User: What surface does this antibody Fv cover on its target, a DUF3127 domain-containing protein from Bacteroidota?

Target: MALEIEGILQQVLPEVNGTSKTGNPWVKQDFVIETTEDQYPKKVNFSLWGDKVADFKQYTTGDKIKVSFNLESREYNGRWYTEARAWKVELVDNNGFVGGAGNQSSDIPSIPASPLLPSDNGTDDLPF

Starting design: VH: QVQLVQSGAEVKKPGSSVKVSCKASGGSITSKIFHWVRQAPGQGLEYLGYIWLYIDSTNYNEKFKGRVTITADKSTSTAYMELSSLRSEDTAVYYCARDGDDDYNDRLAYWGQGTMVTVSS VL: DVVMTQSPLSLPVTLGQPASISCRSSQSLVDDYGKQLLYWFQQRPGQSPRRLIYKASNRSSGVPDRFSGSGSGTDFTLKISRVEAEDVGVYYCMQSLQQPYTFGQGTKLEIK

In silico complex, binder last:
Amino acid sequence: MALEIEGILQQVLPEVNGTSKTGNPWVKQDFVIETTEDQYPKKVNFSLWGDKVADFKQYTTGDKIKVSFNLESREYNGRWYTEARAWKVELVDNNGFVGGAGNQSSDIPSIPASPLLPSDNGTDDLPF
Amino acid sequence: QVQLVQSGAEVKKPGSSVKVSCKASGGSITSKIFHWVRQAPGQGLEYLGYIWLYIDSTNYNEKFKGRVTITADKSTSTAYMELSSLRSEDTAVYYCARDGDDDYNDRLAYWGQGTMVTVSS
Amino acid sequence: DVVMTQSPLSLPVTLGQPASISCRSSQSLVDDYGKQLLYWFQQRPGQSPRRLIYKASNRSSGVPDRFSGSGSGTDFTLKISRVEAEDVGVYYCMQSLQQPYTFGQGTKLEIK
Repeated sequence: MALEIEGILQQVLPEVNGTSKTGNPWVKQDFVIETTEDQYPKKVNFSLWGDKVADFKQYTTGDKIKVSFNLESREYNGRWYTEARAWKVELVDNNGFVGGAGNQSSDIPSIPASPLLPSDNGTDDLPF
Repeated sequence: QVQLVQSGAEVKKPGSSVKVSCKASGGSITSKIFHWVRQAPGQGLEYLGYIWLYIDSTNYNEKFKGRVTITADKSTSTAYMELSSLRSEDTAVYYCARDGDDDYNDRLAYWGQGTMVTVSS
Repeated sequence: DVVMTQSPLSLPVTLGQPASISCRSSQSLVDDYGKQLLYWFQQRPGQSPRRLIYKASNRSSGVPDRFSGSGSGTDFTLKISRVEAEDVGVYYCMQSLQQPYTFGQGTKLEIK
């Protein structure tokens, strides 16, 4: 079963890039949604990697989007770190019409994105 | 469907340069990684390097450092490989290849038809 | 550079029989997520290489299910469950753990 969630795009964090120690290039961009279908809305951070970052430029804060993602974890110094890695993003049609919500970005406080490994800005052998 | 179409065969003299093109169609190239690989007659495959068009990042196999230059033109969806100071041992078929659309490490999924470069006096 | 060693280098096979090609790397090809960064390519006579398998065991789109990849660490295998006439060609393994990417020497598969 695919993992999917819907929400309102709240924050788009800065794009970062680099080259791993083994010579492989990477780019990453995180974003945050607020869930829409729950009694208690949650903020959820996702990571986009590679060419998905370029595809994401079509979306703006305030859009209602559906995010398809994978959960992947890696071990560092005896601790497991889990990442919600988005592989597909789509606009959600609110009333059966074409187009997004059309609203401007809201003034929602940013949630700081933390790197999974604070000592490694372009971790070696990361997928991508 | 993704297609990579390369420029035609070339005959070159030693000491000259060659520039091979690789035009992509059937998909976006703006964030893709393009690789160059060569194959001397009757021999195996040898990796030259890559360009990542999204940030124009390049990496070259040290064996060819100083002689190989990889570039791209996003407006024409075309990657280029230039090899200078040609020698007879550079006679080979030169291939371009593009990464696939998977989230990570979907390397060399699509290949061009190859460009024969012959270096002779 | 990571050295990739294939065996056998020549593989005559009877039509309809299984075939197995080995690839060994000079160092582990496991990344931080436990993925095996090993690839298999097929080059039919007179054609460009075609990717069969990526990340050790994932079949590329359009590749018949008679092709399968397995292995871990430094030892990898490409299997063809029932060889067909169209399978004639040279097979290469490649690693993408580390630049420069490196290929095995190739295994020439022939119908005997």

Reply: It covers the strands and turn from Glu15 to Val27, the helix from Asp51 to Lys57, Arg74 and the tail's tip. Structures and mutation effects alike come from computational prediction, not measurement. Numbering is sequential along each chain; binder residues are marked VH or VL, and the rest are the target's.

User: VH Asp103 forms a salt bridge with Lys52. Would arginine in its place change binding?

Reply: Yes, predicted binding weakens, and no reliable pose emerges. Arginine probably turns attraction to the lysine into repulsion. The start remains the working design, which only an improvement replaces.

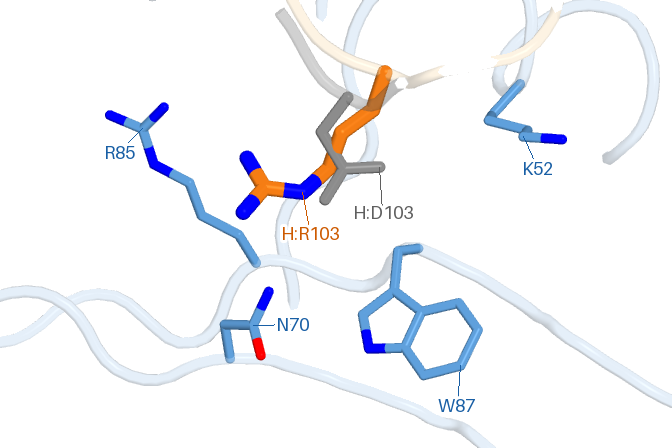
Arginine (orange) in place of VH Asp103 (gray), with target Lys52 and Arg85 (blue). Throughout, dashed lines are the polar contacts of just the one model drawn; the text counts only contacts that most of the models share.

User: VH Ile55 rests against Asn17, and VH Arg107 hydrogen-bonds to the Phe128 backbone. Are tyrosine and glutamine in their respective places better or worse?

Reply: Far worse, by prediction. The binder's placement becomes uncertain, and neither mutation can be blamed alone.

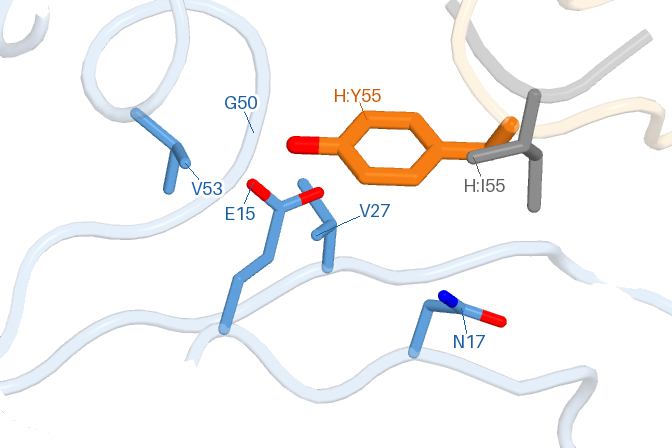
Tyrosine in place of VH Ile55, overlaid on the earlier pose, with Asn17 and Val27.

User: VH Tyr54 hydrogen-bonds to Glu15 and touches Val27, Val53, Ala54 and Lys57; VL Asp32 lies near Asp125. True or false: leucine and histidine in their respective places change little.

Reply: False; modelled binding deteriorates, with no dependable pose. Losing tyrosine's hydroxyl and broad ring could explain it, though histidine may contribute.

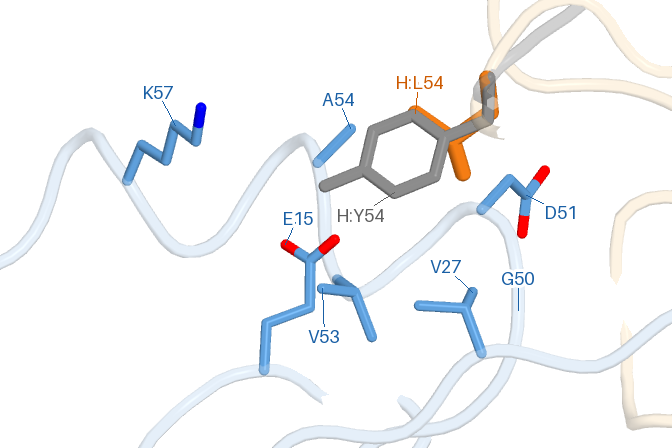
Leucine in place of VH Tyr54, with Glu15, Val27 and Val53.

User: VH Trp52 lies against Pro25, Trp26 and Val27. Does binding survive tyrosine in its place?

Reply: Yes, and it is predicted to improve, so this becomes the working design. Tyrosine keeps Pro25 and Val27, and VH Ile55 now reaches Val27, although some packing elsewhere is lost. The smaller ring may let CDR-H2 settle against the strand.

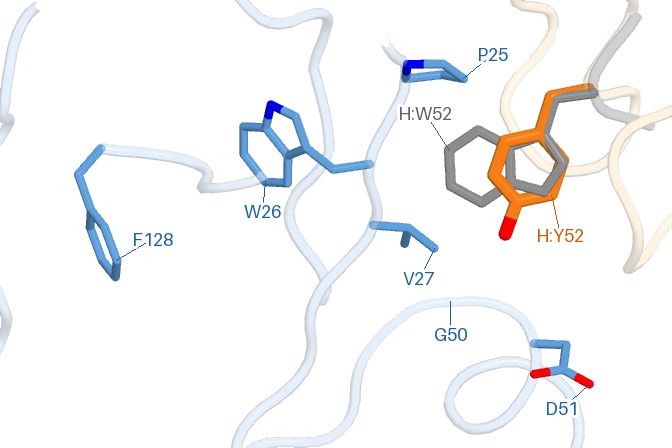
Tyrosine in place of VH Trp52, with Pro25, Trp26 and Val27.

User: VH Asn105 has no stable contact; VL Tyr33 now touches Glu72 and Arg74 and hydrogen-bonds to Arg85. Would isoleucine and asparagine in their respective places make a difference?

Reply: Essentially none is predicted, so neither is kept. Isoleucine meets Phe128, while asparagine only grazes tyrosine's partners. A gain may offset a loss.

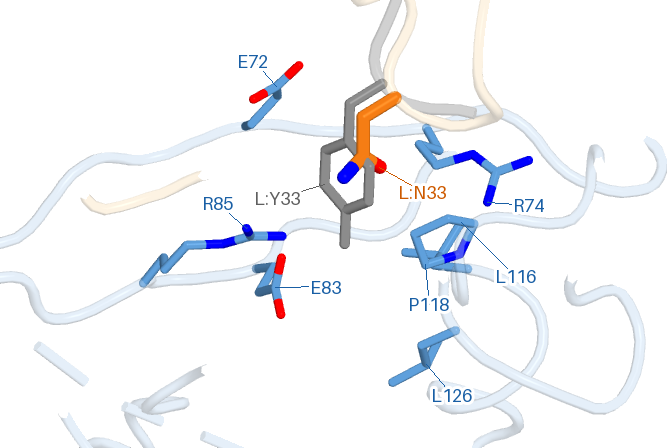
Asparagine in place of VL Tyr33, with Glu72, Arg74 and Arg85.

User: Is binding better or worse with tryptophan in place of that same VL Tyr33, plus arginine in place of VH Asn59, which brushes Gly23?

Reply: Better in the prediction, and both carry forward. Arginine packs against Gly23, though VH Tyr50 loses its hydrogen bond there. Tryptophan spans Glu72, Ser73, Arg74 and Glu83. Its broad ring plausibly suits these strands, but the two effects aren't separated.

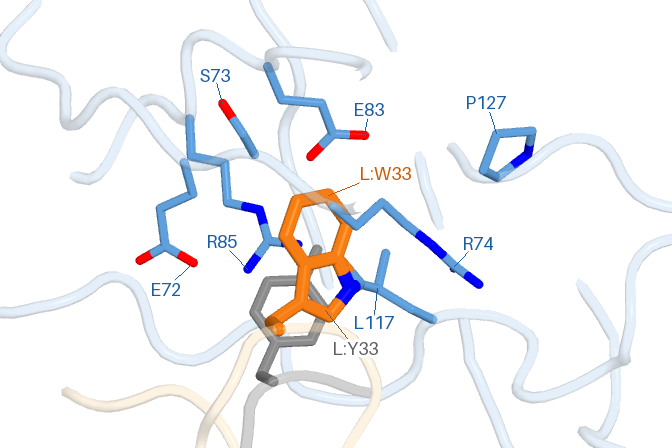
Tryptophan in place of VL Tyr33, with Glu72, Ser73, Arg74 and Glu83.

User: True or false: little changes on restoring tryptophan in place of VH Tyr52, on Pro25 and Val27, and tyrosine in place of VL Trp33, on the Arg74 patch.

Reply: False; computed binding declines. Tryptophan adds Trp26 and Gly50, while tyrosine trades Ser73 and Glu83 for Pro127. Where each ring sits seems to matter, so the working design stands.

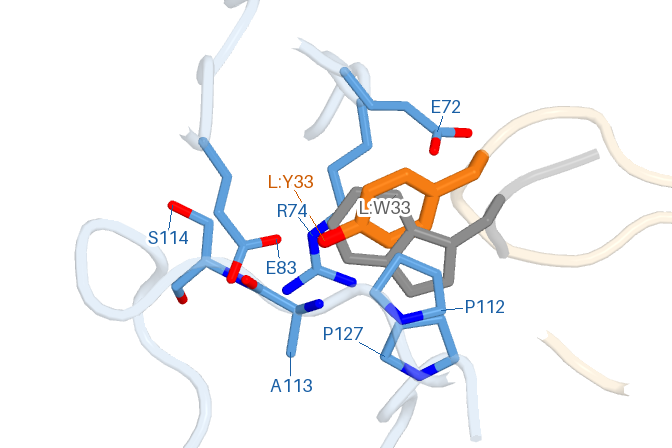
Tyrosine in place of VL Trp33, with Glu72, Arg74, Glu83 and Pro127.

User: VH Tyr52 covers Pro25 and Val27, and VH Tyr104 skims Arg85, Ile111 and Pro112. Does binding survive valine and leucine in their respective places?

Reply: No, it is predicted to weaken greatly. The binder shifts and leucine meets Trp49, but valine keeps only Pro25 and VH Ile55 loses Val27. Uncovering Val27 is one possible cause.

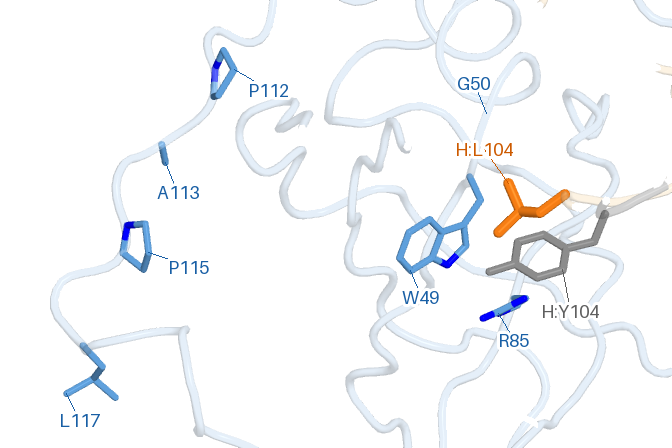
Leucine in place of VH Tyr104, with Trp49, Arg85 and Pro112.

User: Would histidine in place of VH Ile55, which contacts Asn17 and Val27, alter binding?

Reply: Yes, this variant is expected to bind far more weakly. The pose moves, and histidine retains only Asn17. A polar ring is probably a poor partner for the nonpolar Val27.

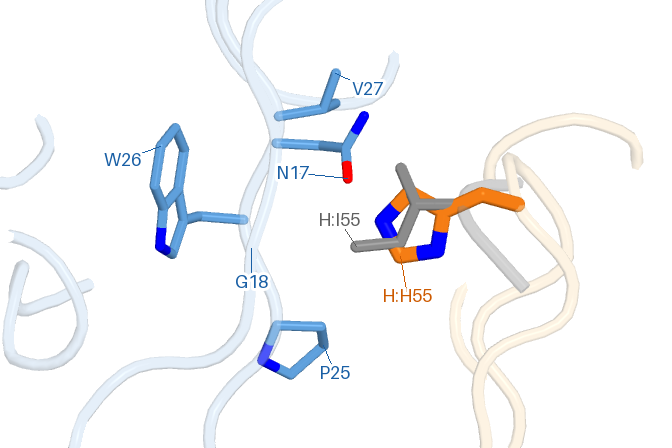
Histidine in place of VH Ile55, with Asn17 and Val27.

User: VH Lys32, in CDR-H1, makes a salt bridge with Asp51. Is aspartate in its place better or worse?

Reply: Much worse, as modelled. Two negative charges now meet at the helix and likely repel. A salt bridge between VL Asp32 and Arg74 also disappears.

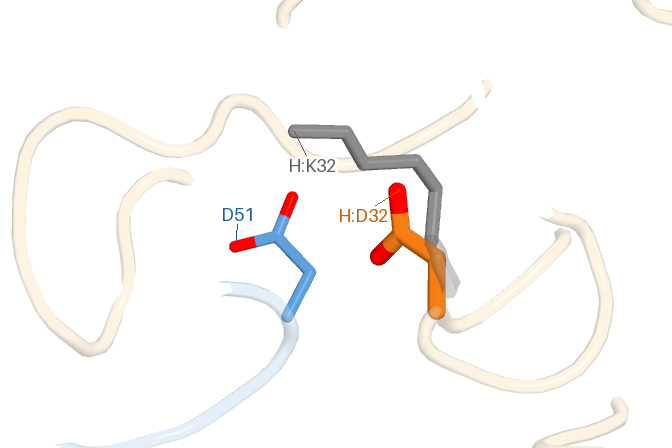
Aspartate in place of VH Lys32, with Asp51.

User: VH Arg107 now only grazes Asn24. True or false: leucine in its place changes little.

Reply: False; predicted binding falls sharply, leaving no trustworthy pose. That faint contact doesn't explain it. Arginine might support the shape of CDR-H3 or balance its aspartates.

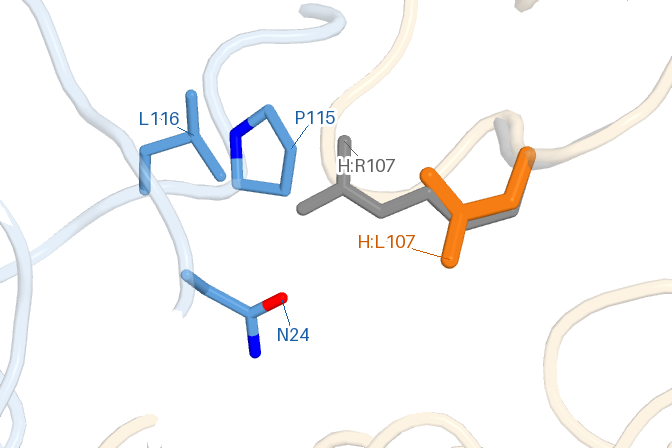
Leucine in place of VH Arg107, overlaid on the earlier pose, with Asn24.

User: Does binding withstand serine in place of VH Ile55, on Asn17 and Val27, together with tryptophan in place of VH Asn105, which has no regular partner?

Reply: No, it weakens in the prediction. Neither new residue holds a contact, the binder moves, and VL Asp32 loses its bridge to Arg74. Serine is probably too small and polar to replace isoleucine, though tryptophan may share the blame.

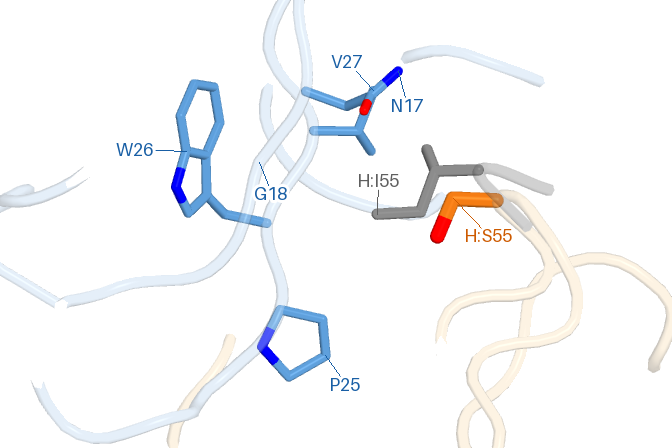
Serine in place of VH Ile55, with Asn17 and Val27.

User: Would valine in place of that same VH Ile55, with serine in place of VH Arg107 beside Asn24, bind any differently?

Reply: Yes, computed binding is far weaker. Valine preserves both of isoleucine's contacts, but serine holds none, the pose changes, and VL Tyr101 loses its hydrogen bond to Asn24. Given the leucine variant, removing arginine is the likelier cause.

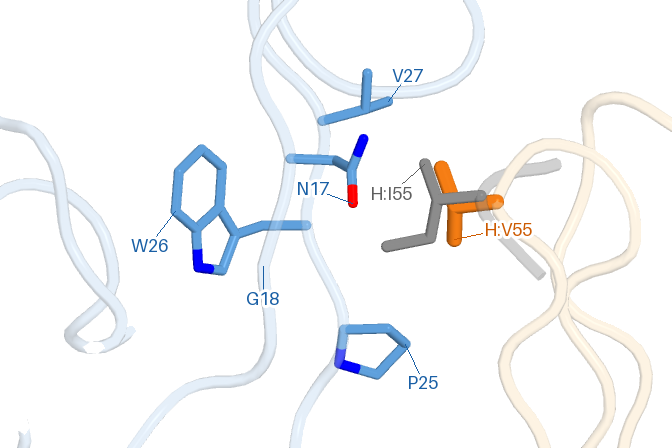
Valine in place of VH Ile55, with Asn17 and Val27.

User: VH Tyr52 sits on Pro25 and Val27, and VH Arg59 on Gly23. Are phenylalanine and serine in their respective places better or worse?

Reply: Neither; predicted binding is about equal, and the working design stays. Phenylalanine keeps both contacts while serine lets go of Gly23, suggesting that neither the hydroxyl nor this arginine is essential.

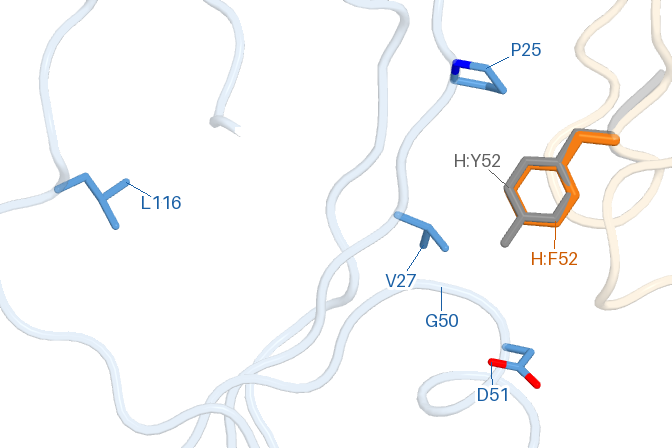
Phenylalanine in place of VH Tyr52, with Pro25 and Val27.

User: VH Asp102 lightly touches Lys52, and VH Asn105 still lacks a partner. True or false: serine and leucine in their respective places change little.

Reply: False; modelled binding improves, and both join the working design. Neither gains a contact, but the pose adjusts and VH Tyr104 meets Trp49. The benefit may be indirect, through CDR-H3's shape or reduced charge, and can't be assigned to either mutation.

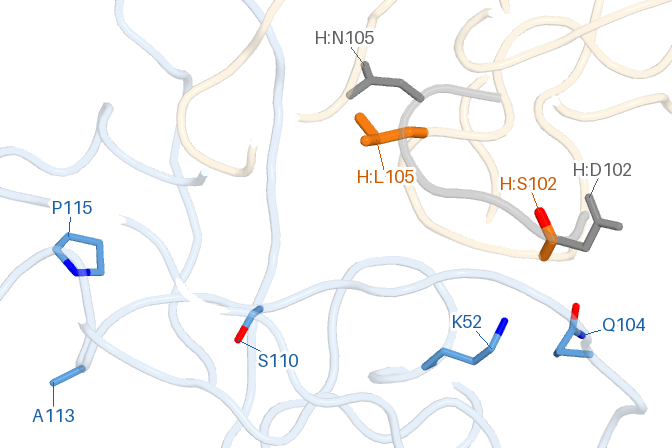
Serine in place of VH Asp102 and leucine in place of VH Asn105, with target Lys52 and Gln104.

User: VH Ser31 brushes Asp51 and Ala54, while VH Tyr52 covers Pro25 and Val27. Does binding survive alanine and histidine in their respective places intact?

Reply: No, it is expected to weaken. Alanine packs against Asp51, but histidine keeps only Pro25. Losing Val27 is again a plausible, though not isolated, cause.

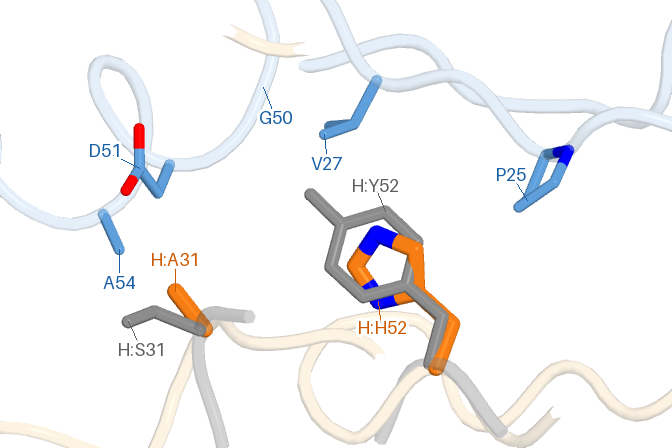
Histidine in place of VH Tyr52 and alanine in place of VH Ser31, with Pro25, Val27 and Asp51.

User: Which design comes out best?

Reply: The one carrying VH Tyr52, VH Arg59, VH Ser102, VH Leu105 and VL Trp33. It is predicted to bind far better than the start, with a confidently modelled interface.

Its sequence: VH: QVQLVQSGAEVKKPGSSVKVSCKASGGSITSKIFHWVRQAPGQGLEYLGYIYLYIDSTRYNEKFKGRVTITADKSTSTAYMELSSLRSEDTAVYYCARDGDSDYLDRLAYWGQGTMVTVSS VL: DVVMTQSPLSLPVTLGQPASISCRSSQSLVDDWGKQLLYWFQQRPGQSPRRLIYKASNRSSGVPDRFSGSGSGTDFTLKISRVEAEDVGVYYCMQSLQQPYTFGQGTKLEIK

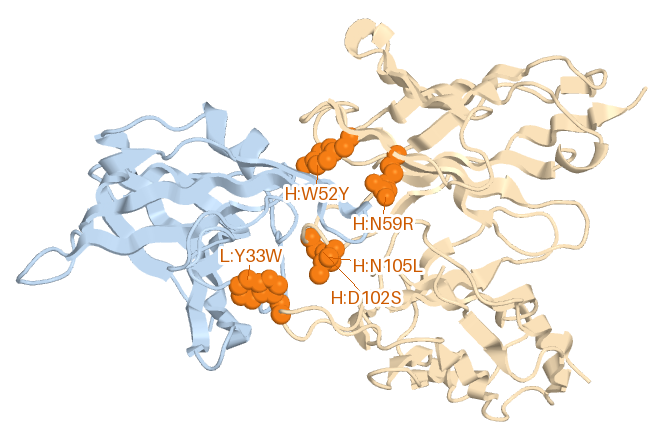
The whole final complex, with the target pale blue, the binder pale orange and mutated side chains as orange spheres.

User: What does this target want from a binder?

Reply: The predictions favor nonpolar cover over Pro25 and Val27, from tyrosine or phenylalanine at VH 52 and isoleucine at VH 55, with VH Tyr54 reaching Glu15 and the helix. They favor a positive charge at VH 32 facing Asp51, and probably tryptophan at VL 33, flanked by salt bridges from VL Asp32 to Arg74 and VL Lys35 to Glu72. In the best design, CDR-L3 grips Thr22 and Asn24 largely through backbone hydrogen bonds, and VH Tyr104 engages Trp49 and Arg85.

They disfavor charge reversal at VH 32 or VH 103, polar residues at VH 55, and replacing VH Arg107, however little of the target it touches.